A nanobody against the ribonuclease VapC

The target was the bacterial ribonuclease VapC: MRPILLDTNAYSDFMQGVADIVEIIALADRIYLSSTVLGELLSGFAVGKREAQNRLELTKFLRSPRVEILSITDSTADFYATIYANLRRKGRPIPTNDMWIAASAMECGAILITRDQHFAHIENLRLGQTAADIMP

The starting nanobody, numbered sequentially along its chain, was: QLQLVETGGGLVKPGGSLRLSCVVSGFNLSLYSLAWVRQAPGKELEWVSDIFQLLDSIYYADSVKGRFTISTDNAKNTLYLQMSSLKPEDTAVYYCARGGIGNSAGMDYWGQGTQVTVSS

Folding the sequences together gives this model.
């Protein structure tokens, strides 16, 4: 089974108990958060009113043996450059953080779990929203 | 109706063992974070252990590591706390509690508690 990578909204949907995401996380063998997603989560916590609680919840999530944080490396940057060039040729710019999230997903061969339609413009990126999308 | 009911407390000598049970109803225990929390006389609540089957996650407080084991039996809708090598400091009311699906730090539902007394 391919690993999954959660975007920021997918993580938040899990914390809210959204049924499709709960099922995906129950079935997945390996769950990634990229450093970019982690940065978005932590910055959102820092400006919000529940930072300590939100950080504790994230710490508990990261205790799972199935969960791993991905670093950004020079390999990740190669994927990023390819995504950037292809989107520029199409005239379809997307936010910089989304390109890094996609680069991390492609680098590790993961299915990106997201509701954001911007990712559909990225060639060769595997996307999922439901349990059926992550099954072989 | 959502319920959590603790049993298995009692009086035990130092070094002894007890198994606490928490029978749940009204929800699927494999989908929620479940915890044992205790309150010793005159003290604040202390988080003892939790289990979140959805993420294969188990936690123990340092004060009970190696002595207590949390487990579940999904067929019986029951959460357990196996306590061994009990000390007088373990004397407390023990509560079973349920958090949210998303590994929430907060606990929404609590049992009535069961008294554990460790004394000579």
């Amino acid at each position: 089974m391919r690993p999954i990578l959660l975007d920021t909204n997918a993580y938040s949907d899990f914390m809210q108990g959204v049924a499709d995401i709960v099922e995906i996380i129950a079935l997945a063998d390996r769950i990634y958060l990229s450093s970019t997603v982690l940065g978005e989560l932590l910055s959102g916590f820092a400006v919000g009113k529940r930072e300590a609680q939100n950080r504790l919840e994230l710490t508990k999530f990261l205790r799972s043996p199935r969960v791993e944080i991905l670093s950004i490396t020079d390999s990740t940057a190669d994927f990023y450059a390819t995504i950037y060039a292809n989107l520029r040729r199409k005239g379809r710019p997307i936010p910089t953080n989304d390109m890094w999230i996609a680069a991390s997903a492609m680098e590790c061969g993961a299915i990106l779990i997201t509701r954001d339609q911007h990712f559909a413009h990225i060639e060769n990126l595997r996307l999922g929203q439901t349990a059926a999308d992550i099954m072989p | 109706q959502l319920q959590l009911v603790e049993t298995g407390g009692g009086l035990v000598k130092p070094g002894g063992s007890l198994r606490l049970s928490c029978v749940v109803s009204g929800f699927n225990l494999s989908l929620y974070s479940l915890a044992w929390v205790r309150q010793a006389p005159g003290k604040e609540l202390e988080w003892v252990s939790d289990i979140f089957q959805l993420l294969d996650s188990i936690y123990y407080a340092d004060s009970v590591k190696g002595r207590f084991t949390i487990s579940t039996d999904n067929a019986k809708n029951t959460l357990y706390l196996q306590m061994s090598s009990l000390k007088p400091e373990d004397t407390a009311v023990y509560y079973c509690a349920r958090g949210g699906i998303g590994n929430s730090a907060g606990m929404d539902y609590w049992g009535q508690g069961t008294q554990v007394t460790v004394s000579s």

All structures and binding effects described here were computed predictions, not measurements.

1. With the binder swaps L to F at position 54 and G to Q at position 102, the hold on the target was predicted to loosen greatly. L54, in CDR2, had nestled against the target's F14, V22 and A26, while G102, in CDR3, had grazed F14 and M15. The mutant could not be placed reliably, so crowding by either larger side chain was only a possibility. The starting nanobody remained the working design.

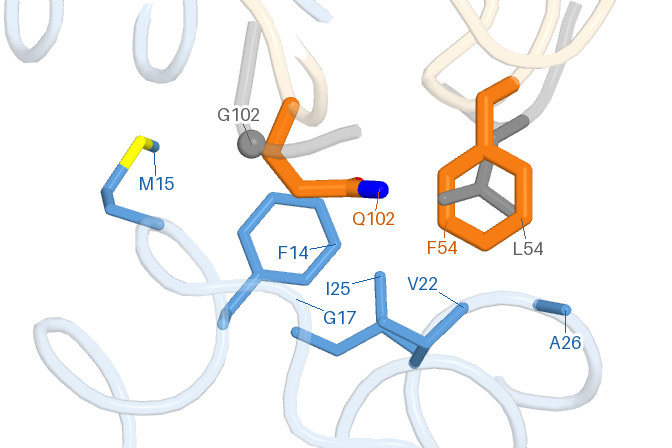
L to F at position 54 and G to Q at position 102, with old side chains gray, new ones orange, and target residues, including F14, M15 and V22, blue. Dashes in these pictures mark polar contacts in a single prediction; the discussion ignores those that don't recur across predictions.

2. Given I to G at position 101 and A to G at position 105, the mutant was expected to bind less well than the working design. I101 had rested on the target's G17 and V22, and A105 on its L56. G101 formed backbone hydrogen bonds with target F14 and M15, but the binder shifted and its L55 lost a hydrogen bond to target S64. New polar contacts apparently did not repay the lost packing.

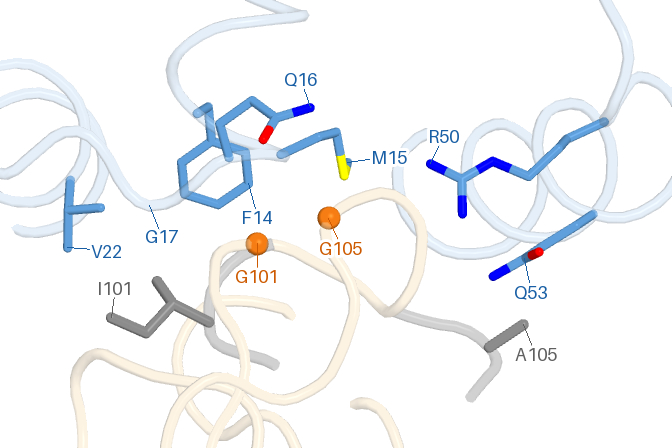
I to G at position 101 and A to G at position 105, near target F14, M15, G17 and V22.

3. The predicted effect of I to P at position 101 and G to R at position 106 on binding was favorable. P101 kept the contact with target G17 but gave up V22, and R106, like the glycine, only brushed target Q53. The contacts did not explain the gain, although proline may have stiffened CDR3. Both swaps entered the working design.

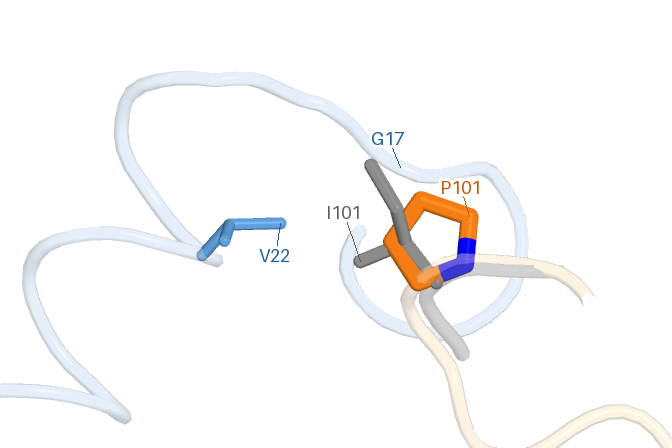
I to P at position 101, beside target G17 and V22.

4. In the mutant with S to D at position 30 and D to G at position 56, the modelled hold was much weaker. S30 had no steady partner, whereas D56 had lain against target P65 and formed a salt bridge with R66. No dependable binding arrangement emerged, plausibly because that charge pair was gone.

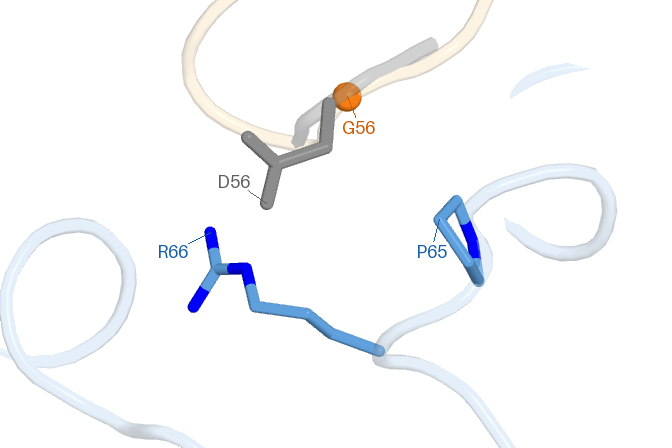
D to G at position 56, beside target P65 and R66.

5. With N to W at position 103 and R to Y at position 106, the grip was predicted to slacken sharply. W103 kept asparagine's contact with target K60 and added M15, while Y106 packed against and hydrogen bonded to target Q53. However, the binder's P101 and A105 lost their packing on target G17 and L56, suggesting that the rings were accommodated at the expense of the surrounding loop.

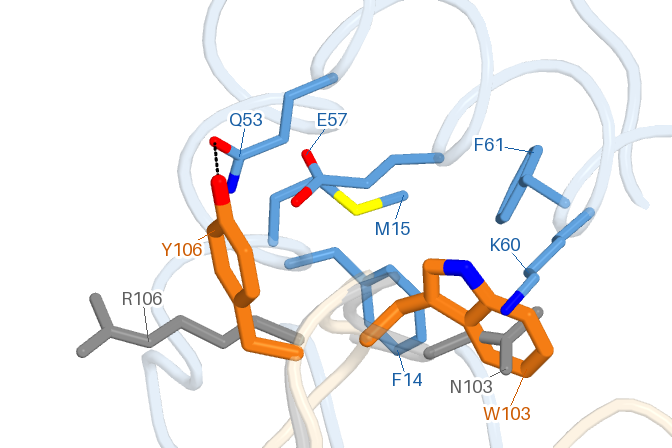
N to W at position 103 and R to Y at position 106, near target M15, Q53 and K60.

6. Given D to P at position 50 and G to A at position 102, binding was expected to fall far short of the working design's. D50 had lightly touched target K60 and R63, as G102 had F14 and M15, and the mutant had no convincing placement. Proline might have distorted the strand leading into CDR2, or alanine restricted a CDR3 turn.

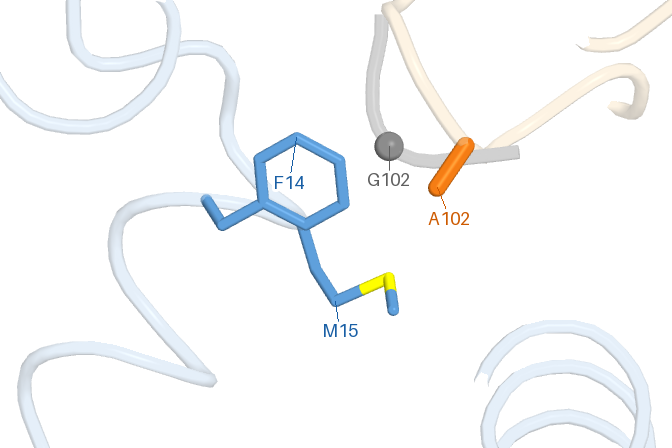
G to A at position 102, beside target F14 and M15.

7. The computed effect of L to I at position 54 and G to D at position 102 was severely detrimental. L54 had fitted against target F14, V22, I25 and A26, and G102 had bordered F14 and M15. The mutant's position was uncertain, but both altered branching and a charge beside nonpolar residues could have harmed the fit.

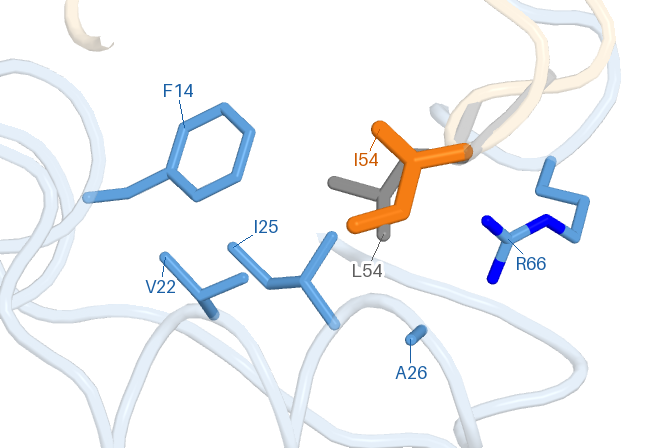
L to I at position 54, among target F14, V22, I25 and A26.

8. In the mutant with L to I at position 54 and Y to H at position 59, the predicted hold was far weaker. I54 retained most of leucine's contacts, including the backbone hydrogen bond to target R66, but lost V22. H59 scarcely reached target R63, on which tyrosine had rested, and CDR3 lost packing on target K60 and L56. Even conservative swaps seemed able to spoil the match in shape.

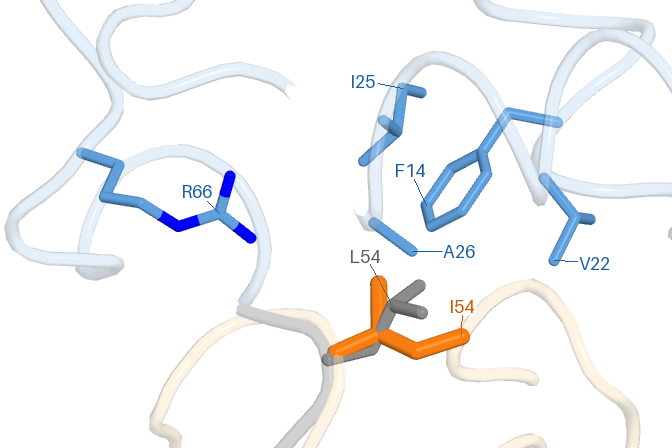
L to I at position 54, with target F14, V22, I25, A26 and R66.

9. With F to I at position 52 and N to D at position 103, the hold was predicted to loosen. F52 had packed against target F14 and N103 against K60. Now I52 merely skimmed K60, and D103 sat near the target's E57, where like charges probably repelled. The binder shifted, gaining some nonpolar contacts but losing its D56 salt bridge to target R66.

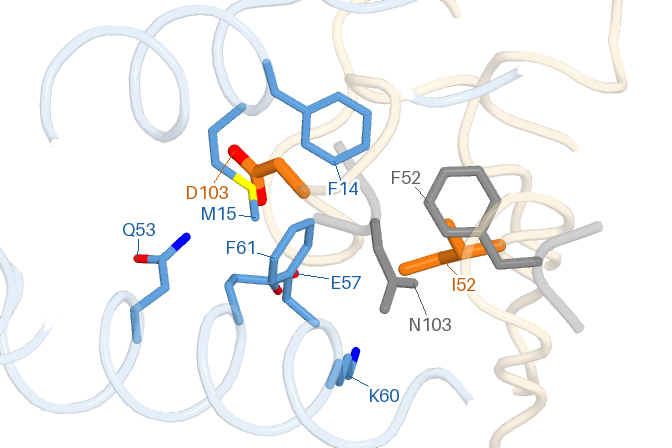
F to I at position 52 and N to D at position 103, near target F14, E57 and K60.

10. Given D to T at position 50 and A to H at position 105, the mutant was expected to bind far less well than the working design. Threonine removed a negative charge near target K60 and R63, and histidine put a ring where a methyl group had met target L56. Without a trustworthy model of the complex, the cause stayed unresolved.

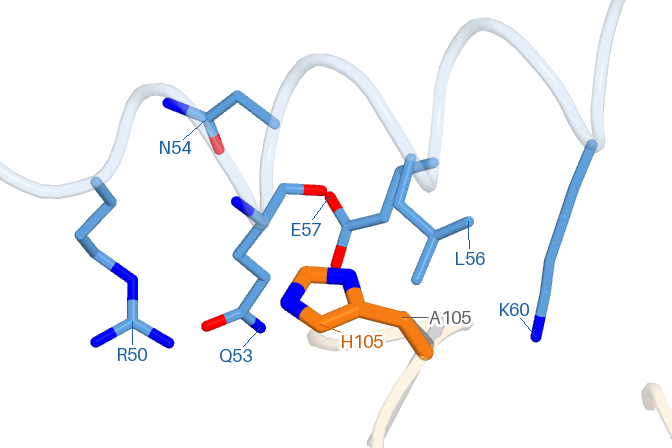
A to H at position 105, overlaid on the earlier design's pose, near target Q53, L56 and E57.

11. The predicted effect of L to S at position 54 and R to K at position 106 was strongly unfavorable. No reliable complex was obtained. Lysine preserved the charge at a position that hardly met target Q53, so the likelier cause was serine, too small and polar to replace leucine against target F14, V22, I25 and A26.

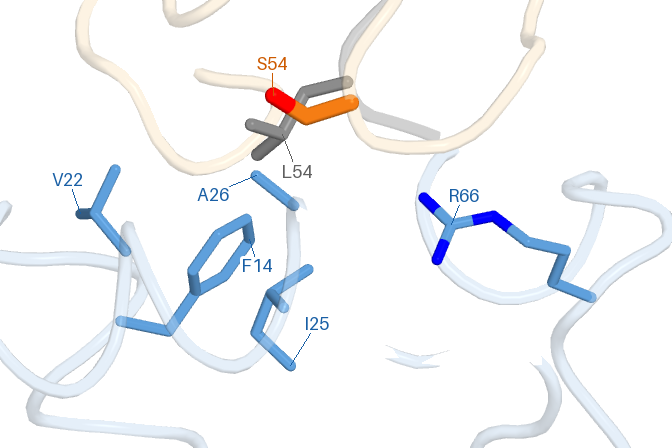
L to S at position 54, among target F14, V22, I25 and A26.

12. In the mutant with S to T at position 57 and N to G at position 103, the modelled hold was stronger. Threonine, with its extra methyl group, packed against target R63 and S64, which serine had only grazed. G103 exchanged asparagine's contact with target K60 for a backbone-to-backbone hydrogen bond with F14, perhaps because glycine allowed a closer approach. The binder's A105 left target L56 and hydrogen bonded through its backbone to E57. Both swaps were carried forward.

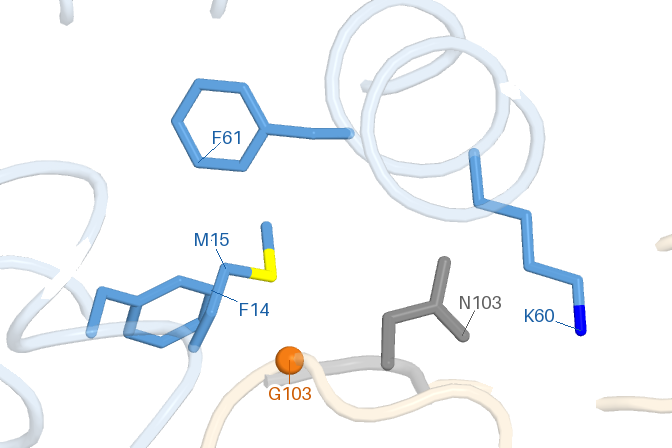
N to G at position 103, near target F14, M15 and K60.

13. With S to Y at position 33 and Y to L at position 59, the grip was predicted to tighten. In CDR1, Y33 reached target K60, where serine had made no steady contact. L59 lay against target K60 and R63, replacing what had become a glancing contact with R63. The binder's A105 also met K60, although P101 left target G17. Enclosing the lysine's hydrocarbon stem probably helped, and this mutant became the working design.

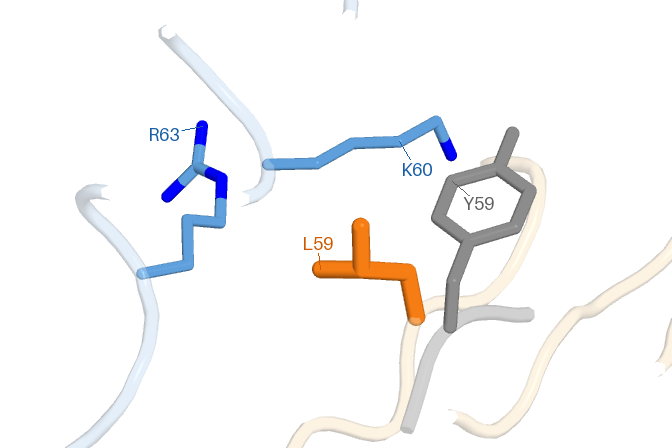
Y to L at position 59, beside target K60 and R63.

14. Given G to L at position 102 and R to N at position 106, binding was expected to fall far below the working design's. Both positions had made only light contacts. Now L102 packed against target G17 and V22, and N106 hydrogen bonded to target Q53. Yet the binder's G103 lost its backbone bond to target F14, suggesting that loop geometry mattered more than added contacts.

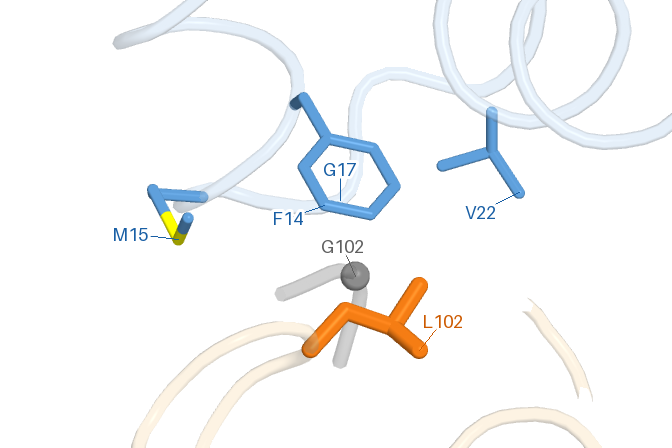
G to L at position 102, near target F14, G17 and V22.

15. The computed effect of Y to S at position 33 and G to N at position 103, both reversions, was highly detrimental. Target K60 lost its packing with binder positions 33 and 105. N103 met target M15 and hydrogen bonded to the backbone of E57, in place of glycine's bond to F14. Either loss could have contributed.

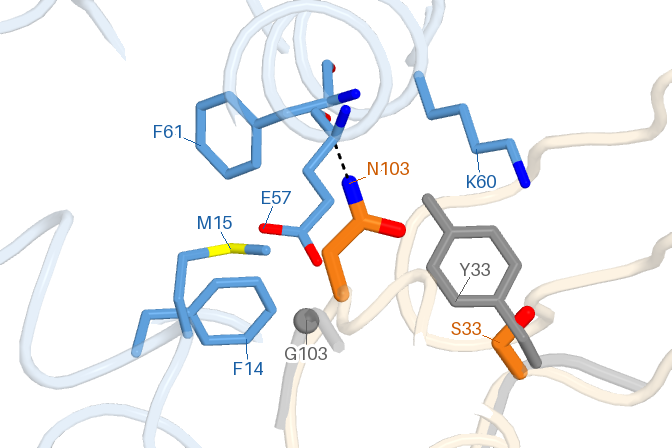
Y to S at position 33 and G to N at position 103, near target F14, M15, E57 and K60.

16. In the mutant with T to L at position 57 and R to N at position 106, the predicted hold was much weaker. L57 kept threonine's partners, target R63 and S64, and position 106 remained marginal. Elsewhere, CDR3 gained contacts with target F14 and M15, but G103 lost its bond to F14, and A105 released target E57 and K60. The harm therefore appeared to be indirect.

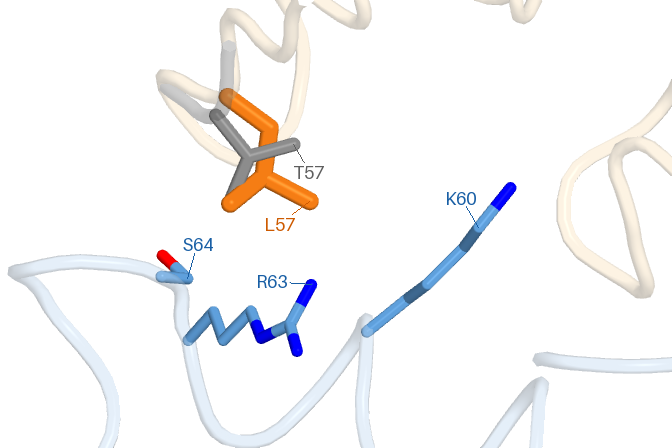
T to L at position 57, beside target K60, R63 and S64.

17. With G to N at position 103 and A to G at position 105, the hold was predicted to loosen greatly. N103 lost the backbone bond to target F14 and only brushed M15. G105 still bonded to target E57 but, lacking a methyl group, no longer leaned on K60. A new backbone bond from the binder's G102 to target M15 apparently could not compensate.

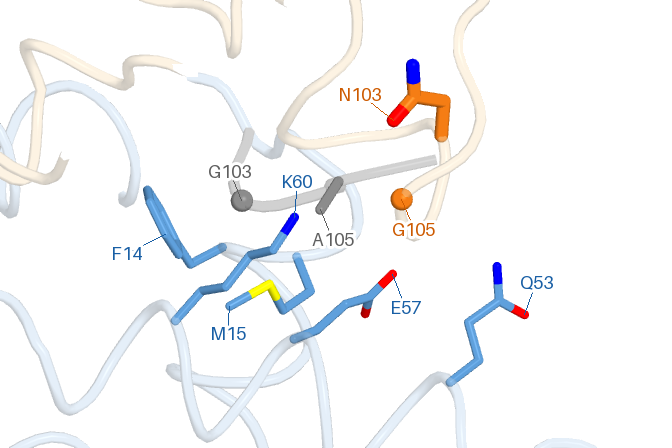
G to N at position 103 and A to G at position 105, near target F14, M15, E57 and K60.

18. Given T to I at position 57 and G to H at position 103, the mutant was expected to trail the working design by a wide margin. I57 kept contact with target S64 but lost R63, while H103 lay against target M15 without the backbone bond to F14. This again suggested that a side chain at position 103 obstructed the preferred fit, though isoleucine may have shared the blame.

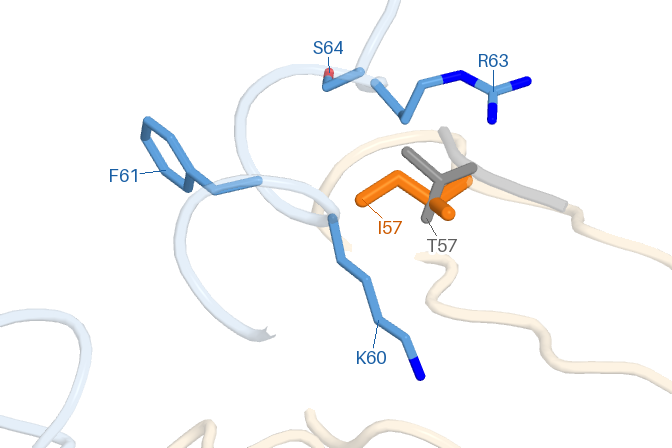
T to I at position 57, near target K60, R63 and S64.

The best design overall was mutant 13, which was predicted to bind far better than the starting nanobody, with a confidently modelled interface. It carried the new residues Y33, T57, L59, P101, G103 and R106: QLQLVETGGGLVKPGGSLRLSCVVSGFNLSLYYLAWVRQAPGKELEWVSDIFQLLDTILYADSVKGRFTISTDNAKNTLYLQMSSLKPEDTAVYYCARGGPGGSARMDYWGQGTQVTVSS

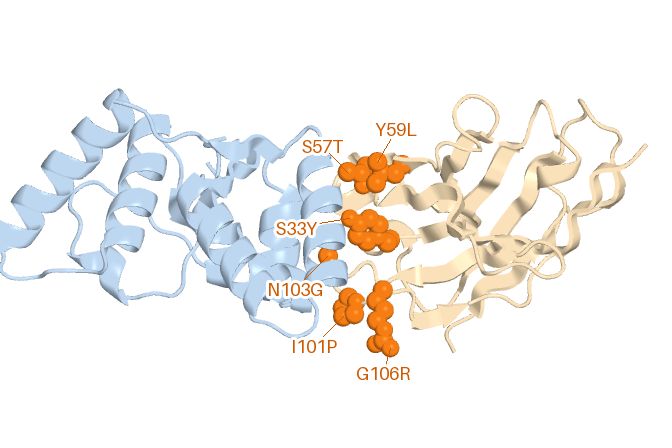
The final complex, with the target pale blue, the binder pale orange, and side chains that differ from the start as orange spheres.

Because the swaps came in pairs, preferences at single positions remained inferences. The predictions favored a nonpolar CDR2 core, with F52, L54 and L55 gathered on target F14 and L54 extending to I25 and A26. Beside it, the binder's acidic D50 and D56 paired with target K60 and R66. Aromatic Y33, aliphatic L59 and small A105 surrounded target K60, and a compact T57 fitted against target R63 and S64. In CDR3, the predictions favored glycines at positions 102 and 103, the latter bonding to the backbone of target F14. They disfavored mutants that reshaped L54, removed either acidic residue, enlarged T57, replaced A105 or added side chains to those glycines, even when new contacts appeared.